# Reading an interface: minibinder variants against an HxlR family regulator

A proline set within a helix marks the middle of this binding site. Leucines surround its ring, two glutamates lie about a turn farther along, and a polar loop borders the patch. The target is an HxlR family transcriptional regulator from Eubacteriales, and the binder is an 85-residue minibinder that meets it with two helices.

Target sequence: MIHIEQETYDCPVEALANLLGKKWIATIICTIKNEKKRFGELEKELDGCTRKMLTQQLDLLMKQEIVLNQKEVNGNSIESHYYLSEKGLTLLPLVEEMIAWGSNNLKCDKSGRY

Starting binder: SIVEFVAGLLRTMRRRLAENKREQLERLEREAERVRAAGRGDAARQLRAIERDLRSTRERFRRAFELYDRDSRVALRMAEEAAAQ

The two are predicted to dock like this:
């Protein structure tokens, strides 16, 4: 059984499609890509993504071991840095192909919404 | 055939993984060049950090390629089994 949040799936394709279909998930993976990003950097790069939503989606990605979190002390604060795991790095090409296909084959409105 | 389709898809995704590795290494090398060109007093410390990141990046992608190649063999075996039924 494959678990995404509180749901279970018998089919790995359905599980992956459900994960990648959640709002912001694919965008987060592609925004992090090969780098290490602080929460604030991700928030800035993900226009329209609330802090609550970003926290929720990062938590989900970490539970799937796609994203890893490294905490660093920076002066009087602790900052979380997020980066793709080895599993996440192998997932990135698939996400990139899905984006290319969607951009080439699905219609969107003037604002880039599908 | 489904075997040929799966093999082609796996090659395409492997090519993208290689492109992602190249892009990250090139970004780090460009940063090192900028540090050398600037000639600041802390350049040695910055270059050591970049060299650490280069080594880490190479190792992370080495492991990613190993995982990918292992998963690809499984995916191809599944495609071959499906085609035989």
């Amino acid at each position: 059984m494959i678990h995404i949040e509180q749901e279970t799936y018998d089919c790995p394709v359905e599980a992956l499609a459900n994960l990648l279909g959640k709002k912001w998930i694919a965008t987060i993976i592609c925004t992090i890509k090969n780098e290490k990003k602080r929460f604030g950097e991700l928030e800035k790069e993900l226009d329209g993504c609330t802090r609550k939503m970003l926290t929720q989606q990062l938590d989900l990605l970490m539970k799937q071991e796609i994203v890893l979190n490294q905490k660093e002390v920076n002066g009087n604060s602790i900052e979380s840095h997020y980066y793709l795991s080895e599993k996440g790095l192998t997932l990135l090409p698939l996400v990139e192909e899905m984006i290319a296909w969607g951009s080439n084959n699905l219609k969107c409105d003037k604002s880039g919404r599908y | 055939s489904i075997v040929e389709f799966v093999a082609g898809l796996l090659r395409t995704m492997r090519r993208r993984l290689a492109e992602n590795k190249r892009e990250q290494l090139e970004r780090l090398e460009r940063e090192a060049e900028r540090v050398r060109a600037a000639g600041r007093g802390d350049a040695a410390r910055q270059l050591r950090a970049i060299e650490r990141d280069l080594r880490s990046t190479r190792e992370r992608f080495r492991r990613a390629f190993e995982l990918y190649d292992r998963d690809s063999r499984v995916a191809l075996r599944m495609a071959e089994e499906a085609a035989a039924q």

However plausible they look, the structures and binding effects described here are computed predictions, not measurements.

The binder's first helix crosses target Pro93, Glu96 and Glu97 and reaches the loop around target Asn34. Its second helix covers the target from Leu84 to Thr90. Each candidate is built on the best design so far, called the working design, and ranked against it. Mutations carry forward only where stated.

## Candidate 1: T12Y, M13E and L17Y

On the binder's first helix, Thr12 touches target Glu97, Met13 lies against target Pro93 and Leu94, and Leu17 meets the same proline. If T12Y, M13E and L17Y are introduced, binding is predicted to weaken.

No reliable bound arrangement emerges. Placing a charge and bulky rings around a nonpolar patch may be costly, but the three effects cannot be separated.

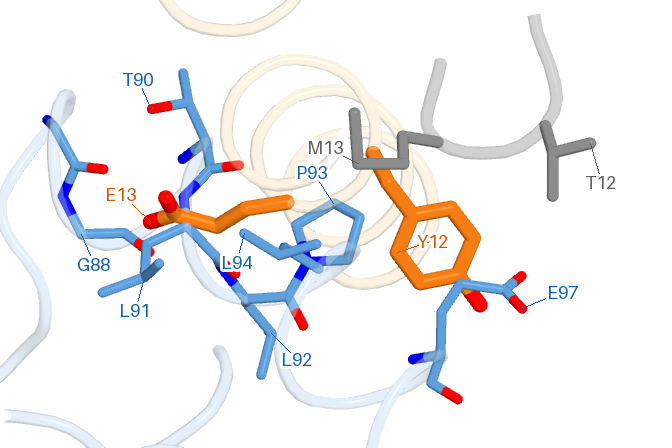
M13E and T12Y are laid onto the earlier pose near target Pro93, Leu94 and Glu97, with old side chains gray, new ones orange and target residues blue. Throughout, dashed lines are the polar contacts of just the one model drawn; the description keeps to bonds found in a majority of the models.

## Candidate 2: R60P

Arg60, on the binder's second helix, hydrogen-bonds to the backbone of target Leu84 and rests on target Leu89. The R60P variant is predicted to bind less avidly than the working design.

Its placement is uncertain. Proline cannot donate that hydrogen bond and tends to distort helices, and either could explain the loss.

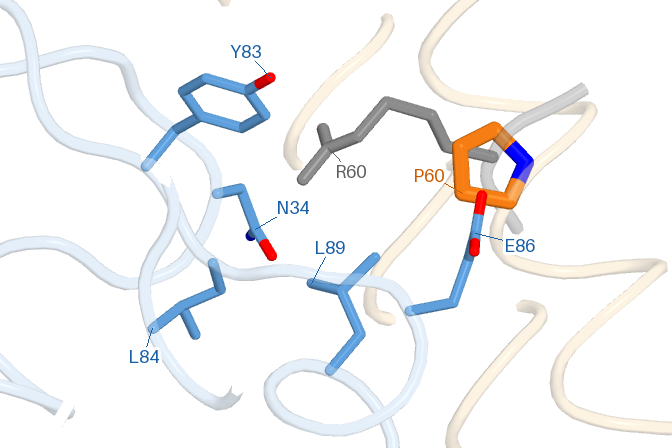
R60P is overlaid on the earlier pose beside target Tyr83, Leu84 and Leu89.

## Candidate 3: Y68F

Binder Tyr68, on the second helix, leans against target Thr90. Introduced into the working design, Y68F produces a predicted gain in binding.

Phe68 keeps that contact, while binder Leu17 loses touch with target Pro93. The mutation removes only a hydroxyl, which suggests that a less polar ring suits this spot, although the contacts themselves do not explain the gain. Y68F carries forward.

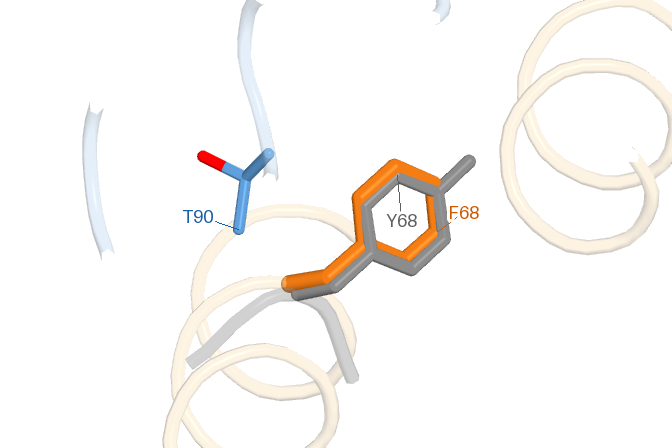
Y68F is shown beside target Thr90.

## Candidate 4: M13Y, R63K and A64H

Binder Met13 covers target Pro93 and Leu94. On the second helix, Arg63 forms a salt bridge with target Glu86, and Ala64 sits against target Leu89. In terms of predicted binding, these mutations are a large step backward.

The variant has no dependable pose. Rings at positions 13 and 64 may crowd the interface, and lysine has less reach than arginine, but no single cause is isolated.

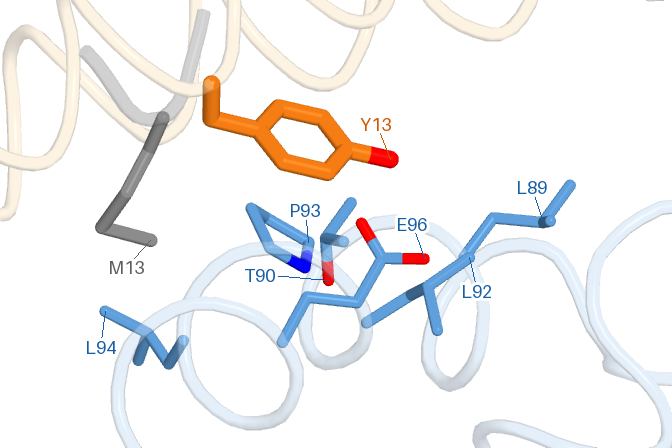
M13Y is shown near target Pro93 and Leu94.

## Candidate 5: R15P and Q24L

On the binder's first helix, Arg15 only grazes target Glu97, while Gln24 rests against target Asn34. If R15P and Q24L are introduced, binding is expected to weaken.

The new contacts cannot be assigned with confidence. Proline may disturb the helix even from a peripheral position, though the leucine could also contribute.

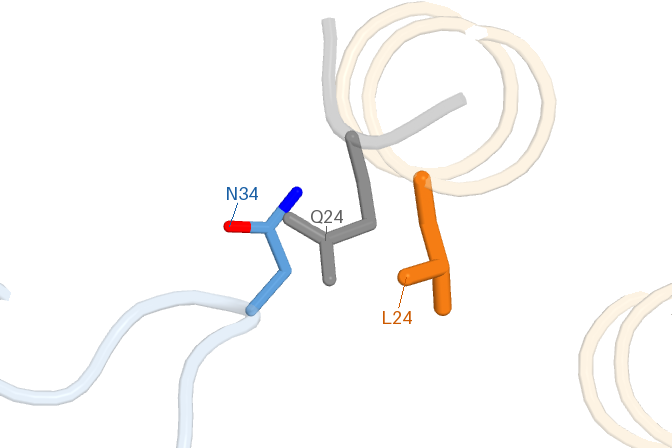
Q24L is shown beside target Asn34.

## Candidate 6: R60K

Binder Arg60 reaches across target Leu89 to hydrogen-bond with the backbone of target Leu84. The R60K variant is expected to bind less avidly than the working design.

It settles into no convincing position. Lysine keeps the positive charge and is comfortable in helices, so arginine's length and flat guanidinium group probably matter here.

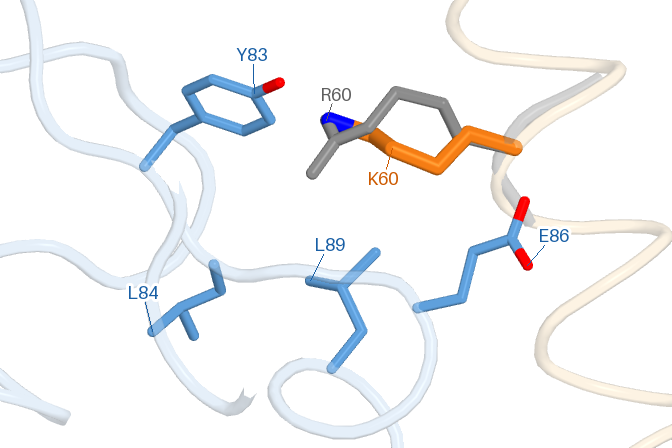
R60K is shown with target Tyr83, Leu84, Glu86 and Leu89.

## Candidate 7: R16L

Arg16, on the binder's first helix, lies across target Pro93, Glu96 and Glu97, forming a salt bridge with the last. Introduced into the working design, R16L produces a large loss in predicted binding.

No trustworthy complex results. This single mutation points directly to Arg16: leucine can offer nonpolar contact, but the neighboring acids probably call for a long, positively charged partner.

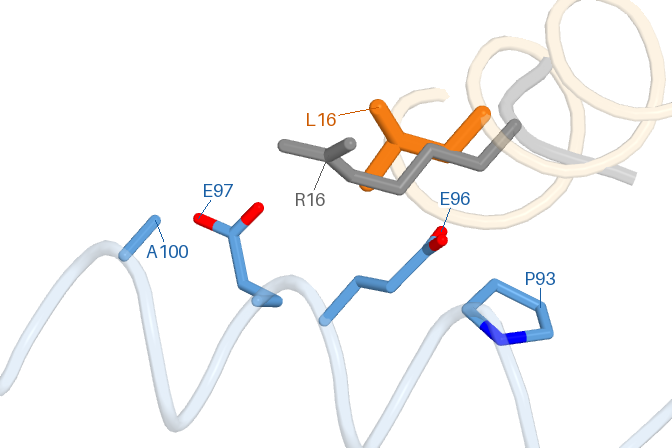
R16L is shown with target Pro93, Glu96 and Glu97.

## Candidate 8: T12R, N20H and S56E

On the binder's first helix, Thr12 touches target Glu97 and Asn20 makes a backbone hydrogen bond to target Asn34. Ser56, on the second, has no steady partner. In terms of computed binding, this set is a large improvement over the working design.

Arg12 adds a salt bridge to target Glu97. His20 keeps the backbone bond, nestles against target Asn34, Leu92 and Glu96, and hydrogen-bonds to that glutamate. Glu56 merely brushes target Lys36. Elsewhere, binder Leu9 reaches target Glu97 and binder Arg27 gains a hydrogen bond to target Asn34, while binder Glu23 and Arg60 let go of target Lys33 and Leu89, respectively.

The added charge pair and a ring spanning loop and helix are both plausible contributors. All three mutations carry forward.

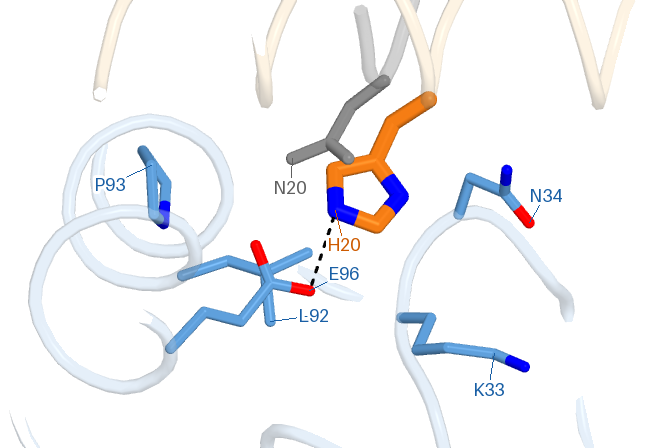
N20H is shown among target Asn34, Leu92 and Glu96.

## Candidate 9: Q24A and L54A

Binder Gln24 touches target Asn34 and hydrogen-bonds to its backbone, whereas Leu54, on the second helix, makes no lasting target contact. The variant with Q24A and L54A is predicted to bind more avidly than the working design.

Ala24 gives up the bond but keeps the contact. Binder Arg16 gains a salt bridge to target Glu96, and binder His20 adds contact with target Lys33 and a hydrogen bond to target Asn34. A smaller residue at 24 may let the helix settle against the loop, although L54A could act indirectly. Both mutations carry forward.

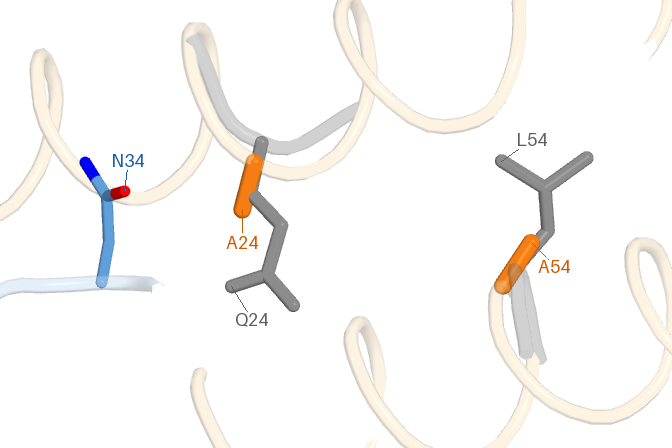
Q24A and L54A are shown with target Asn34.

## Candidate 10: L17V, E23F and L67E

Binder Leu17 now touches target Leu89, and Glu23, also on the first helix, hydrogen-bonds to target Asn34. On the second, Leu67 lies against target Lys87 and Thr90. If these mutations are introduced, binding is predicted to weaken sharply.

Val17 meets target Pro93 instead, Phe23 scarcely reaches target Asn34, and Glu67 retains only target Thr90. Binder His20 loses its backbone bond to target Asn34, and binder Ala24 loses contact with that residue. The cost is probably spread over both helices.

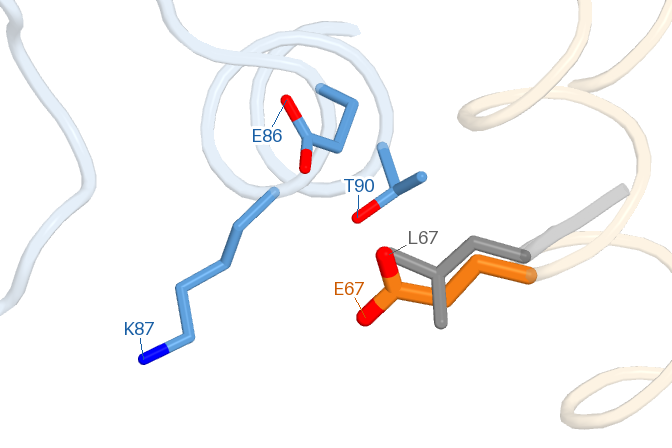
L67E is shown near target Glu86, Lys87 and Thr90.

## Candidate 11: A24M, R63Q and F68W

In the binder, Ala24 touches target Asn34, Arg63 pairs with target Glu86, and Phe68 now only skims target Thr90. The triple variant is expected to bind far less avidly than the working design.

Each new side chain contacts the same partner, but neutral Gln63 cannot form the salt bridge. The contacts that binder Arg16 and His20 gain in candidate 9 also disappear. That fits a preference for a small residue at 24, without proving it.

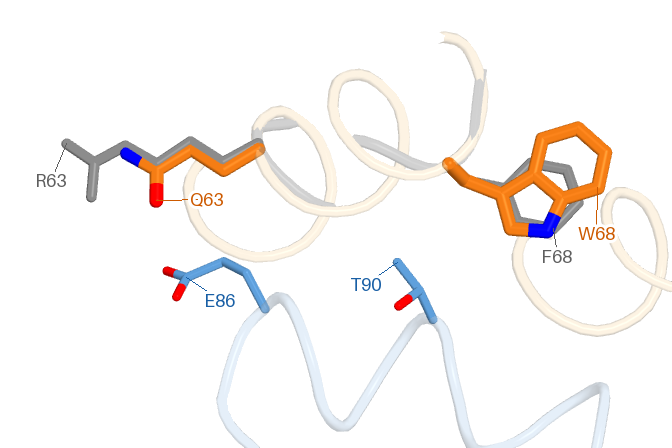
R63Q and F68W are shown with target Glu86 and Thr90.

## Candidate 12: R16E and E29R

Binder Arg16 covers target Pro93 and forms salt bridges with target Glu96 and Glu97. Glu29, farther along the first helix, has no regular target partner. Introduced into the working design, R16E and E29R produce a loss in modelled binding.

Glu16 still touches target Pro93 and Glu97 but brings negative charge close to both acids, while Arg29 stays out of contact. Repulsion replacing attraction is the likeliest explanation.

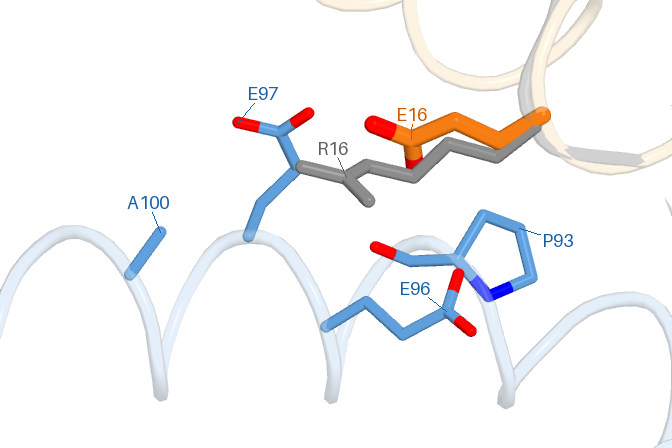
R16E is shown near target Pro93, Glu96 and Glu97.

## Candidate 13: L9R, F61M and A64E

Leu9, on the binder's first helix, touches target Glu97. On the second, Phe61 and Ala64 meet target Leu89, and the alanine also touches target Glu86. In terms of predicted binding, this combination is a major step backward.

The bound geometry is unresolved. Glu64 is a reasonable suspect, since it puts a larger, acidic group beside a leucine and another acid, but the other mutations may share the cost.

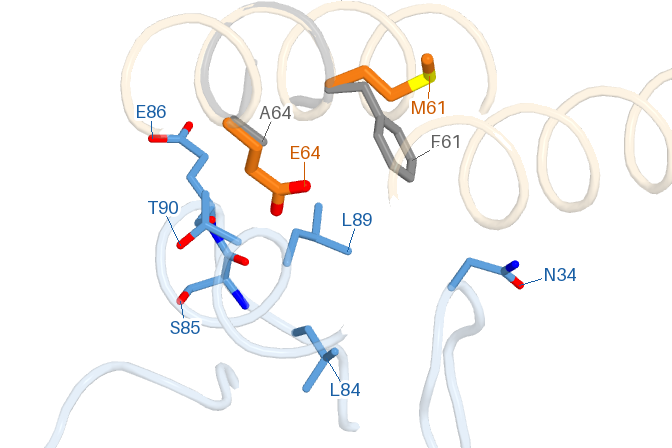
A64E and F61M are laid onto the earlier pose near target Glu86 and Leu89.

## Candidate 14: R16Q and H20S

Binder Arg16 pairs with target Glu96 and Glu97, while binder His20 contacts target Lys33, Asn34, Leu92 and Glu96. If R16Q and H20S are introduced, binding is expected to weaken greatly.

Gln16 touches target Pro93 and hydrogen-bonds to target Glu97, and Ser20 keeps hydrogen bonds to target Asn34. Binder Glu23 regains its salt bridge to target Lys33. These links apparently cannot replace the arginine's charge and the histidine's broad packing together.

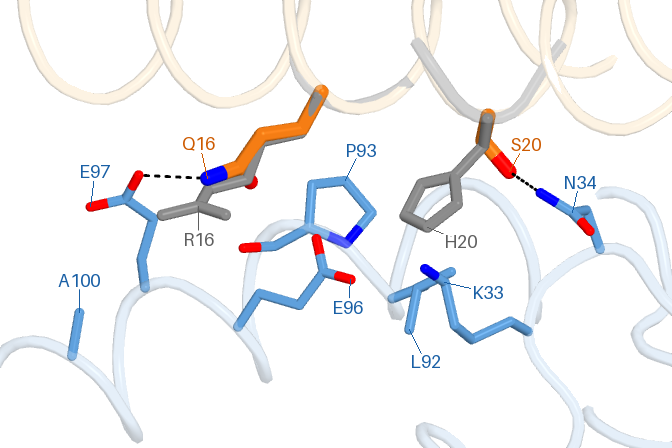
H20S and R16Q are shown with target Asn34, Pro93, Glu96 and Glu97.

## Candidate 15: E19N

Glu19, on the binder's first helix, makes no consistent target contact. The E19N variant is predicted to bind about as well as the working design.

Asn19 likewise finds no partner. Binder Arg16 loses its salt bridge to target Glu96, suggesting that this particular bridge is not decisive. The working design keeps Glu19.

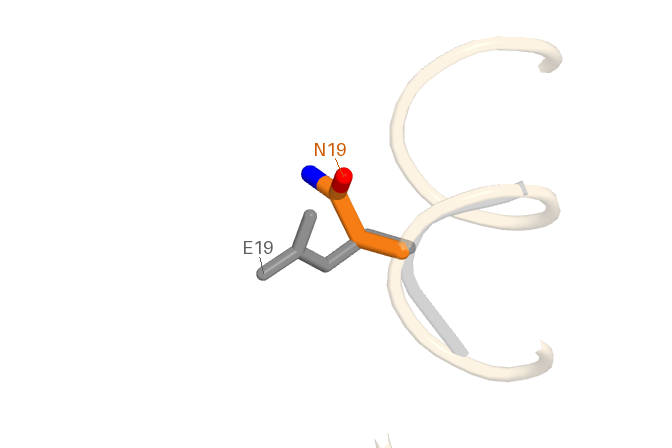
E19N is shown with no target residue close enough to draw.

## Candidate 16: E23D, F61N and L67I

In the binder, Glu23 hydrogen-bonds to target Asn34, Phe61 rests on target Leu89, and Leu67 spans target Lys87 and Thr90. Introduced into the working design, these mutations produce essentially no net change in predicted binding.

Asp23 loses steady contact, Asn61 hydrogen-bonds to target Asn34, and Ile67 keeps target Thr90. Binder Arg60 gains contact with target Glu86, while binder His20 and Arg27 lose hydrogen bonds to target Asn34. Gains and losses may cancel, and the working design stays as it is.

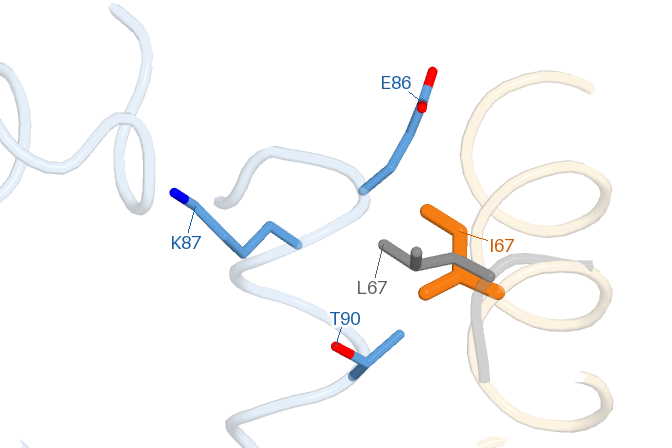
L67I is shown beside target Glu86, Lys87 and Thr90.

## Candidate 17: R60W and A64Q

Binder Arg60 now lies against target Tyr83 and Leu89, and binder Ala64 against target Glu86 and Leu89. In terms of computed binding, R60W with A64Q is a large step backward.

The variant cannot be placed reliably. Both replacements add bulk around the same target leucine, so crowding is plausible. Each larger residue tried at 64 accompanies a large predicted loss, though none is tested alone.

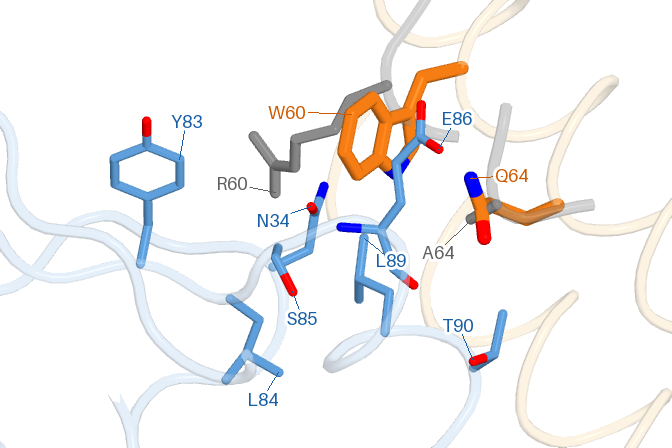
R60W and A64Q are overlaid on the earlier pose near target Tyr83, Glu86 and Leu89.

## Candidate 18: L9Y and R12Y

Binder Leu9 and Arg12 both touch target Glu97, and the arginine forms a salt bridge with it. If L9Y and R12Y are introduced, binding is predicted to weaken.

Tyr9 hardly reaches that glutamate, while Tyr12 lies against it and donates a hydrogen bond. Binder Met13 also gains contact with it, and binder Glu23 pairs with target Lys33. The lost charge pair may outweigh these additions.

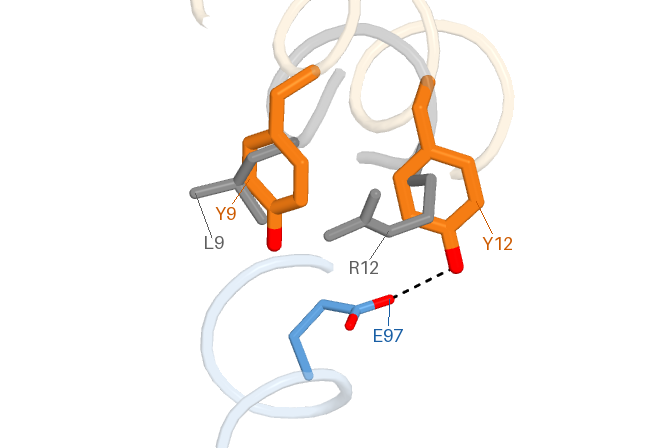
R12Y and L9Y are shown beside target Glu97.

## Candidate 19: R12G

Binder Arg12 supplies both packing and a salt bridge at target Glu97. The R12G variant is expected to bind less avidly than the working design.

Gly12 has no steady target contact, and binder Leu9 also parts from the glutamate. This supports a real contribution from the arginine, although glycine may additionally loosen the helix.

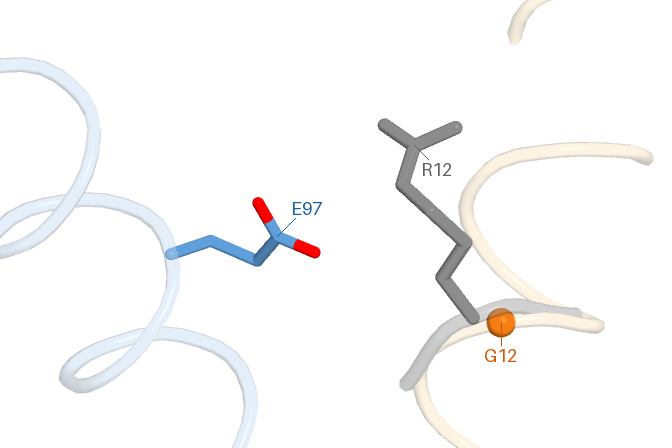
R12G is shown near target Glu97.

## What the predictions favor at this site

Candidate 9 ranks best overall. It carries T12R, N20H, Q24A, L54A, S56E and Y68F, has a confidently modelled interface, and is predicted to bind far better than the starting binder.

Final binder: SIVEFVAGLLRRMRRRLAEHKREALERLEREAERVRAAGRGDAARQLRAIERDARETRERFRRAFELFDRDSRVALRMAEEAAAQ

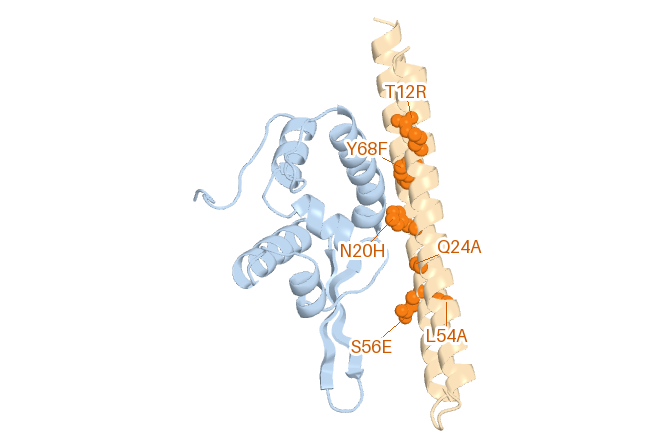
The whole final complex shows the target in pale blue and the binder in pale orange, with side chains that differ from the start as orange spheres.

On the binder's first helix, the predictions favor arginines at 12 and 16, facing the acidic patch of target Glu96 and Glu97. Single mutations support both, with the larger effect at 16. Combined mutations suggest nonpolar residues at 13 and 17 for target Pro93, Leu94 and Leu89, histidine at 20 between the target's loop and helix, and a small residue at 24 beside target Asn34.

On the second helix, they favor arginine at 60, where even lysine falls short, and phenylalanine over tyrosine at 68. Less directly, they support arginine at 63 opposite target Glu86, alanine at 64 against target Leu89, and an aliphatic residue at 67 over target Thr90. Binder position 19 tolerates asparagine, and 23 and 61 show some latitude in combination.

The predictions argue against proline within the binder's helices, acidic side chains facing the target's glutamates, and extra bulk or charge where binder positions 13 and 64 meet the nonpolar center of the site.